The starting design is a nanobody that sits with its CDR1 and CDR3 loops against the FeoA-like domain-containing ferrous iron transporter protein of a Veillonellaceae bacterium. Every structure and binding effect described here is computed, and none is measured.

Target: MEYGAIRGDILSDKLLVTALRPGDKAKVFALNVLNKQHLHKLAVFGILPGTEVEVLQVKPVYVLRIGHTDLALDQEIAQSITFIR

Starting nanobody: QVQLVESGGGLVQPGGSLRLSCAASGITFSIYDVGWYRQAPGKQRELVARSSSSGSTNYADSVKGRFTISRDNDKSTVYLQMNSLKPEDTAVYYCNIRPGKGIGPSRSESWGQGTQVTVSS

Structure prediction before any mutation:
């Protein structure tokens, strides 16, 4: 049994939004948003750990598709989310 | 970067028609609210017409029945058909876009440079 291989694979899966390009799909891993109002709005739109999103746009704002809903996020909010592919 | 290119302005007689176009690039056009504003000399900029990303439209009372906003998401373009033009419609017309749904202070607007519409008797 090799512990290092398991941890290496887990660590390599986490992504910041800056690693994603238009057309990429990823699952939300964690929300590190400091503003509770923004965190509540993300939850209302279904952006939660485990949710699959598609990136539609990265400039001038991020646009994410969640199911049938498209949502614009400023870069600060989008960069507070980590993803897994 | 967001770029907005307006066209279709000009000089027209009262009762005439013009069609304004605004082509956008660098965005996912379909999720944006898009619209036309105008500003006459000495007046504040005012909404003329707006097309939401959800498909609804809104018009200033002074242009209802005469102006029609439309959009073509495939061409990333918004139009303003202006019929039965009056001298009081004389203004610089501006294209405006902003995200239709969003979180955070970056619900930023972008404006075109404006196109002159002059209705002279």

Numbering runs sequentially along each chain and follows no antibody scheme. In CDR3, the backbone of K101 and I103 pairs with the target's backbone around A72 and D74, and P99 rests on target A72. The I103 side chain lies among target H38, K41, L42, F45, L71, L73 and I77. In CDR1, T28 and Y32 hydrogen-bond to target Q57, while I31 leans on target V63 and D70. Framework residue V2 meets target P60.

The first mutant is G104V/S106Y, in CDR3. G104 only grazes target H38, D74 and I77, and S106 grazes V61 and D74. The pair is predicted to be very damaging, and the model finds no reliable pose. Both edits add bulk, so the loop may lack room, or it may need a backbone bend that glycine makes easily.

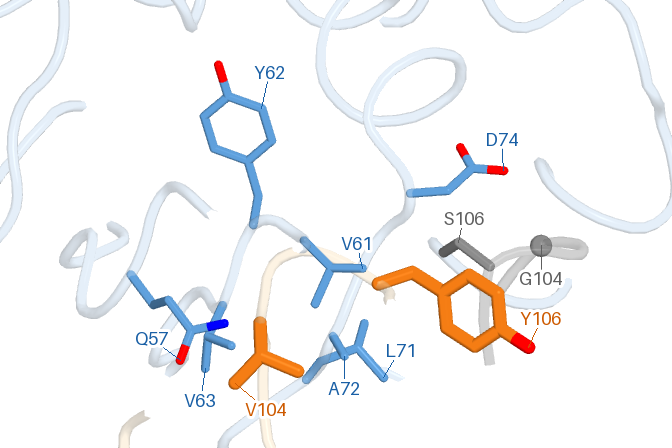
G104V/S106Y laid onto the starting pose near target V61, A72 and D74, with old side chains gray, new ones orange and target residues blue. These views use one predicted model apiece and draw its polar contacts as dashes; a bond that most other predictions lack is treated as absent in the text.

K101E/I103E changes the residues that pair with the target's backbone at A72 and D74, including the isoleucine between the target's helices and strand. It ranks far worse, with no convincing placement. A carboxylate is costly to bury among leucines, and both glutamates would bring negative charge toward target D70 and D74, which probably adds to the penalty.

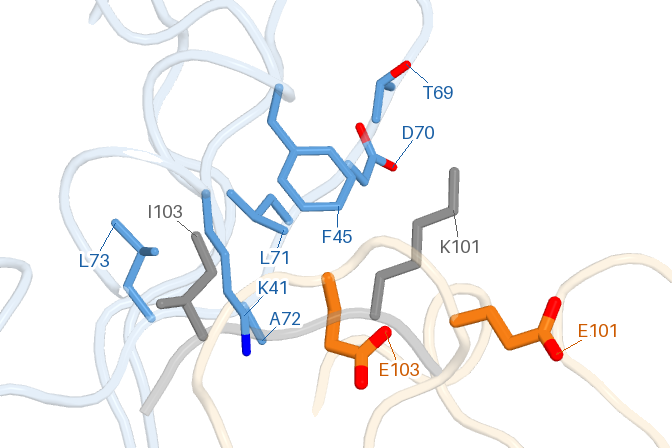
K101E/I103E laid onto the starting pose near target K41, F45, L71 and A72.

I31V/P105G trims the CDR1 side chain lying on target V63 and D70 and removes a CDR3 proline that just brushes target D74. This is a predicted gain, and it becomes the running best. V31 keeps the same partners, and G105 is still only marginally in contact. The contacts don't explain the gain, though a freer CDR3 backbone might contribute.

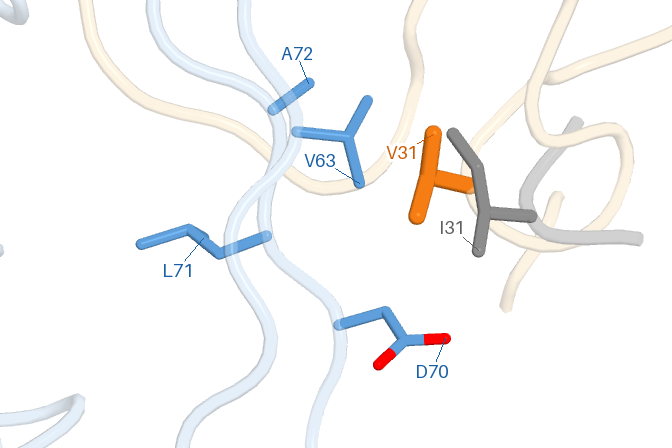
I31V beside target V63, D70, L71 and A72.

In the running best, P99 lies against target V61, and K101 makes its backbone bond to target A72. P99Y/K101G replaces both, for a large predicted loss. Y99 reaches V61 and A72, but G101 has no lasting contact. Elsewhere T28 and S30 gain contacts, while V2 leaves target P60 and I103 leaves F45. Trading a rigid proline and adding a flexible glycine may loosen the loop where it pairs with the target.

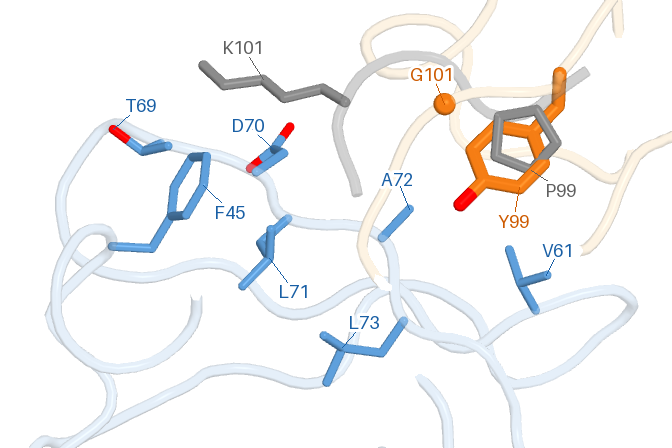
P99Y/K101G near target F45, V61, L71 and A72.

F29L/S108V edits a CDR1 residue with no stable target contact and a CDR3 serine at the fringe of target P60 and V61. The mutant ranks better and is carried forward. L29 stays out of the interface, whereas V108 settles against P60 and V61. Valine should suit that nonpolar patch better than serine, although L29 could also be helping from within the nanobody.

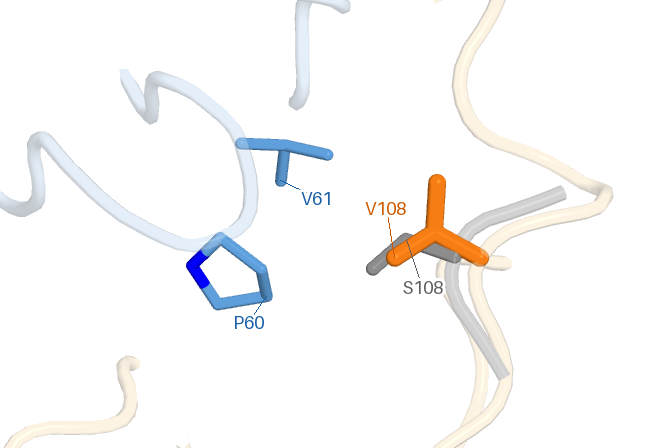
S108V beside target P60 and V61.

G26 is only lightly in touch with target Q57, and P99 rests on target V61. Changing them in G26S/P99A is predicted to be very harmful, and no dependable pose emerges. Both mutants that remove P99 fare badly, which suggests that its ring helps shape CDR3, but each has another edit that could be responsible.

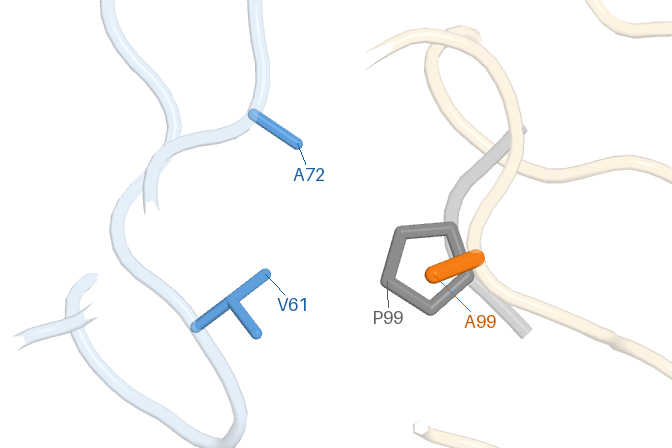
P99A near target V61 and A72.

K101T/G102Y works on the stretch running alongside the target's strand, where K101 contributes only its backbone bond to A72 and G102 skims L71 and A72. It is predicted to be advantageous and takes over as the running best. T101 keeps the backbone bond and adds side-chain contact with target F45 and L71, and Y102 lies across A72, L73 and D74. V108 comes off target P60. Threonine favors an extended backbone and tyrosine covers previously unused surface, so either or both could account for the gain.

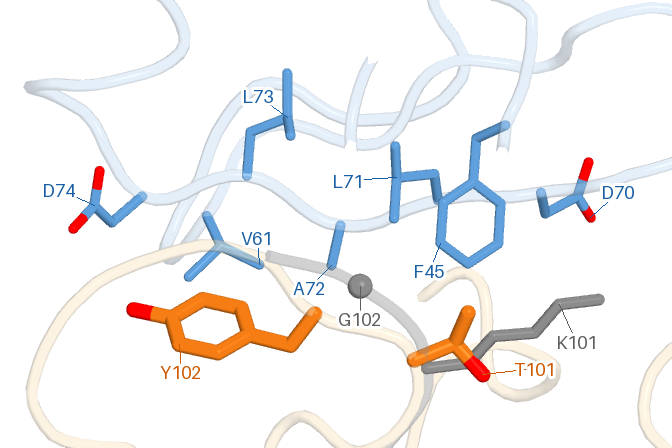
K101T/G102Y against target F45, L71, A72, L73 and D74.

Y32K/Y102R swaps two tyrosines for basic residues, one hydrogen-bonded to target Q57 and the other covering A72, L73 and D74. The predicted loss is large. R102 keeps A72 and forms a salt bridge with D74, but gives up L73. K32 finds no steady partner, and V2 slips off target P60. An exposed salt bridge apparently does not repay what the rings provided.

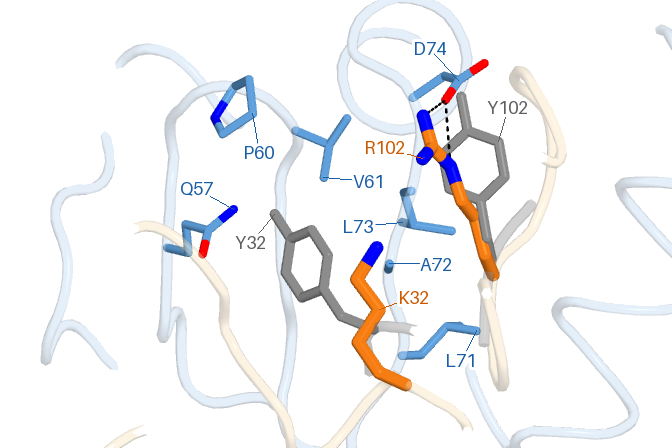
Y32K/Y102R near target Q57, A72, L73 and D74.

V31I/Y102G restores two starting residues. By now V31 touches target L71 and A72 as well as V63 and D70, and Y102 spans A72 to D74. The mutant ranks far worse and cannot be placed with confidence. Losing the ring is a plausible cost, but the starting design has a pose with both residues, so their effect seems to depend on the edits made since.

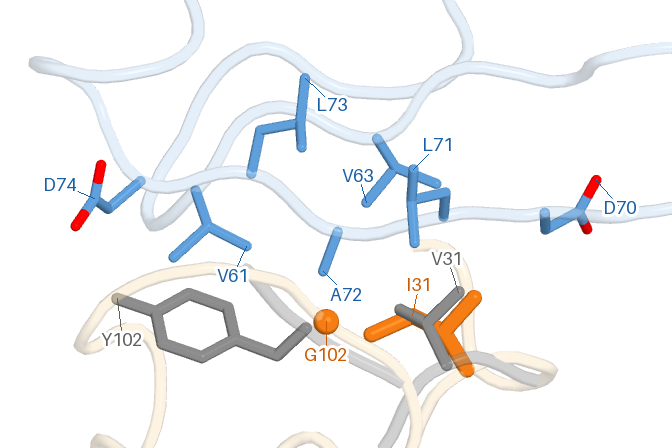
V31I/Y102G near target V63, D70, A72 and D74.

I27Q/Y32F alters I27, at the margin of target Q57, K59 and P60, and removes the hydroxyl from Y32, which bonds to Q57. This is predicted to be strongly damaging. Q27 and T28 gain hydrogen bonds to Q57, while F32 merely grazes Q57 and V61. The tyrosine's particular bond may matter, or I27 may support the fold of CDR1 in a way glutamine cannot.

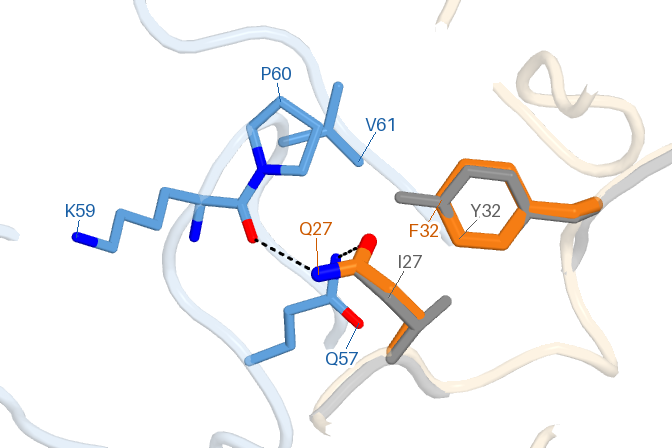
I27Q/Y32F near target Q57, K59, P60 and V61.

G26R/Y102T enlarges the glycine at the edge of target Q57 and shrinks the tyrosine over A72, L73 and D74. A large predicted loss follows. R26 only brushes Q57 and K59. T102 touches A72 and hydrogen-bonds to D74, and I27 and S106 pick up contacts too. However, V31 loses target L71, and T101 loses F45 and L71. The new interactions seem a poor exchange for that nonpolar contact.

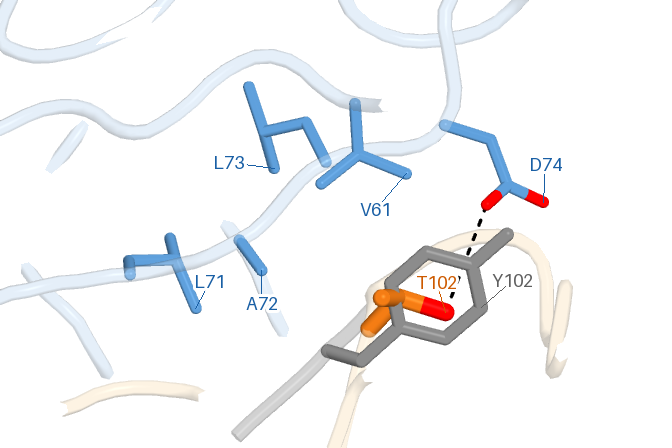
Y102T beside target A72, L73 and D74.

I103R/G105N replaces the isoleucine nestled among target L42, L71, L73 and I77, along with G105, whose backbone now bonds to target D74. It is predicted to be severely harmful, leaving no trustworthy pose. Arginine would put charge into a largely hydrophobic pocket, close to target K41, and asparagine may also disturb the loop's turn.

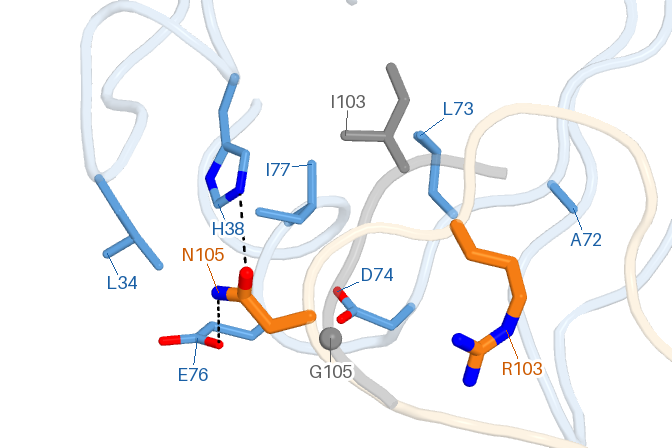
I103R/G105N near target H38, L73, D74 and I77.

V31I/T101R lengthens the residue on target V63, D70, L71 and A72 and the one on F45 and L71. The result ranks far worse. R101 keeps F45 and the A72 backbone bond, reaches T69 and bonds to the backbone of D70, but it leaves L71. I31 loses target V63, Y32 its bond to Q57, and Y102 its contact with L73. The longer side chains probably keep the loops from seating as closely.

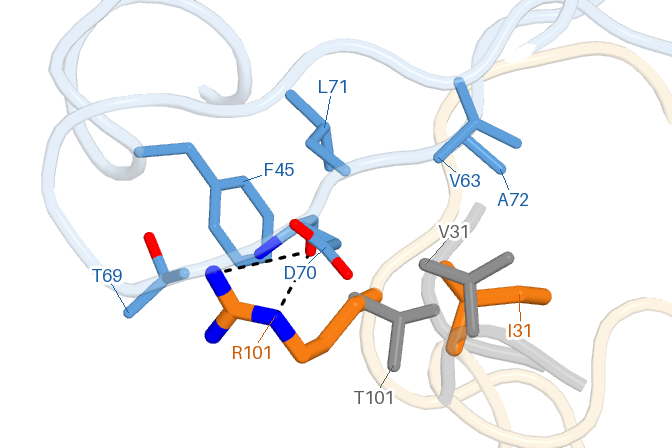
V31I/T101R near target F45, V63, T69, D70 and L71.

Y102P/I103D removes the ring over target A72 to D74 and the side chain filling the neighboring pocket. The predicted loss is large, and the model offers no credible complex. Aspartate would bury a charge near target D74, and proline could distort the backbone where it pairs with the target. Either might be enough.

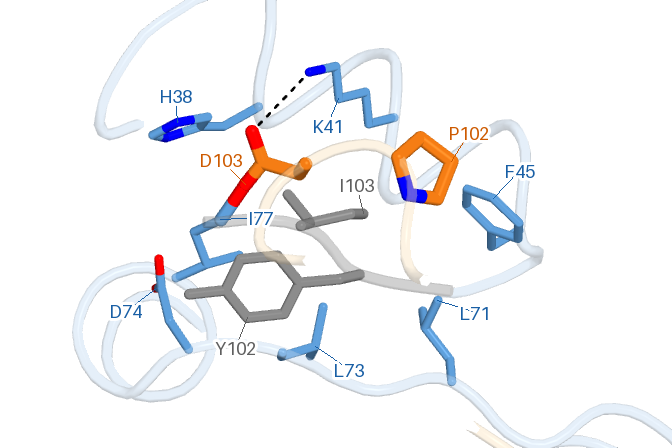
Y102P/I103D near target H38, K41, L71, L73, D74 and I77.

T101R/G104N changes the threonine on target F45 and L71 and the glycine that skims H38, D74 and I77. It is predicted to be very damaging. R101 again bonds to the D70 backbone and loses L71. N104 contacts H38, D74 and I77 and hydrogen-bonds to D74, yet I103 loses its own backbone bond to D74. The added side-chain contacts seem to come at the expense of backbone pairing.

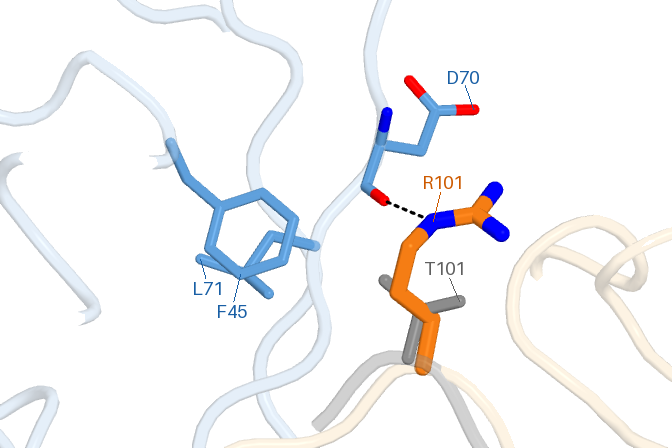
T101R beside target F45, D70 and L71.

T28 lies on target L56 and V63, with its backbone bonded to Q57, and Y102 covers A72, L73 and D74. T28V/Y102L makes both more hydrophobic, and it ranks far worse. Both new residues keep the old contacts, and L102 and V108 also reach target V61. But V31 loses target L71 and A72, and T101 loses L71. A small shift away from the target's strand is a possible cause, though the edited residues' own contacts show no problem.

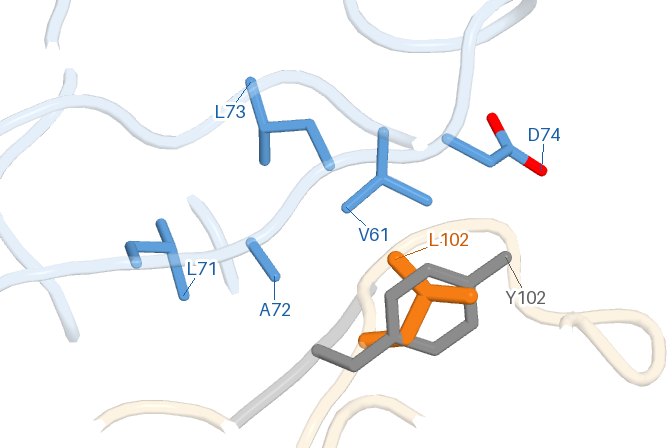
Y102L beside target V61, A72, L73 and D74.

I27V/S30R shortens the isoleucine bordering target Q57, K59 and P60 and replaces a serine that now hydrogen-bonds to target D70. It is predicted to be harmful, though less so than the other losses. V27 remains peripheral. R30 lies against D70 and forms a salt bridge with it, but also approaches target R65. That repulsion may offset the attraction, and the smaller residue at 27 could contribute.

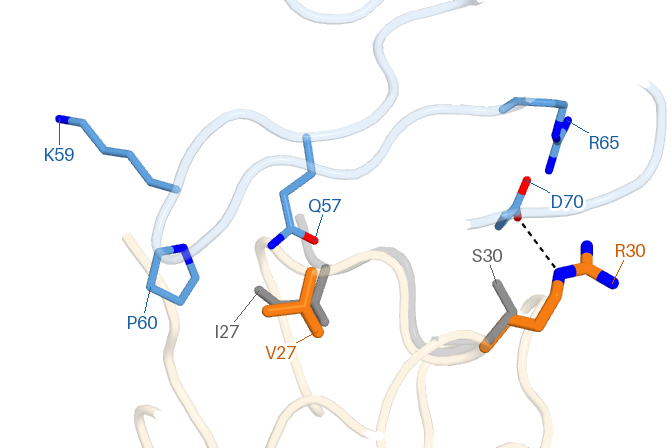
I27V/S30R near target Q57, P60, R65 and D70.

The best design overall is the one reached with K101T/G102Y, which also carries I31V/P105G and F29L/S108V. It ranks far better than the start, and its interface is predicted with confidence.

Final nanobody: QVQLVESGGGLVQPGGSLRLSCAASGITLSVYDVGWYRQAPGKQRELVARSSSSGSTNYADSVKGRFTISRDNDKSTVYLQMNSLKPEDTAVYYCNIRPGTYIGGSRVESWGQGTQVTVSS

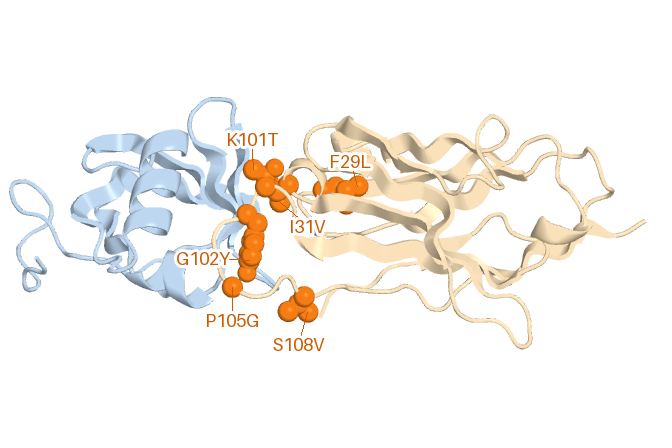
The final complex, with the target pale blue, the binder pale orange and the side chains that differ from the start as orange spheres.

The predictions favor a binder that pairs its backbone with the target at A72 and D74 and covers the nonpolar surface on either side. Because edits always come in pairs, the preferences at single positions remain inferences. In CDR3, position 103 wants a hydrophobic side chain such as isoleucine in the pocket formed by target H38, K41, L42, L71, L73 and I77. A compact threonine at 101 suits target F45 and L71, and tyrosine at 102 suits the surface from A72 to D74. Proline at 99 and glycines at 104 and 105 appear to support the loop's shape.

In CDR1, the favored residues are valine at 31 against target V63, D70, L71 and A72, a small polar serine at 30 facing D70, threonine at 28 on L56 and V63, and tyrosine at 32 bonded to Q57.

The predictions argue against charge at binder position 103, extra bulk at 104, and arginines at 30, 101 or 102, even when these reach target D70 or D74. New hydrogen bonds and salt bridges repeatedly fail to rescue mutants that lose backbone pairing or close contact with target L71 and L73.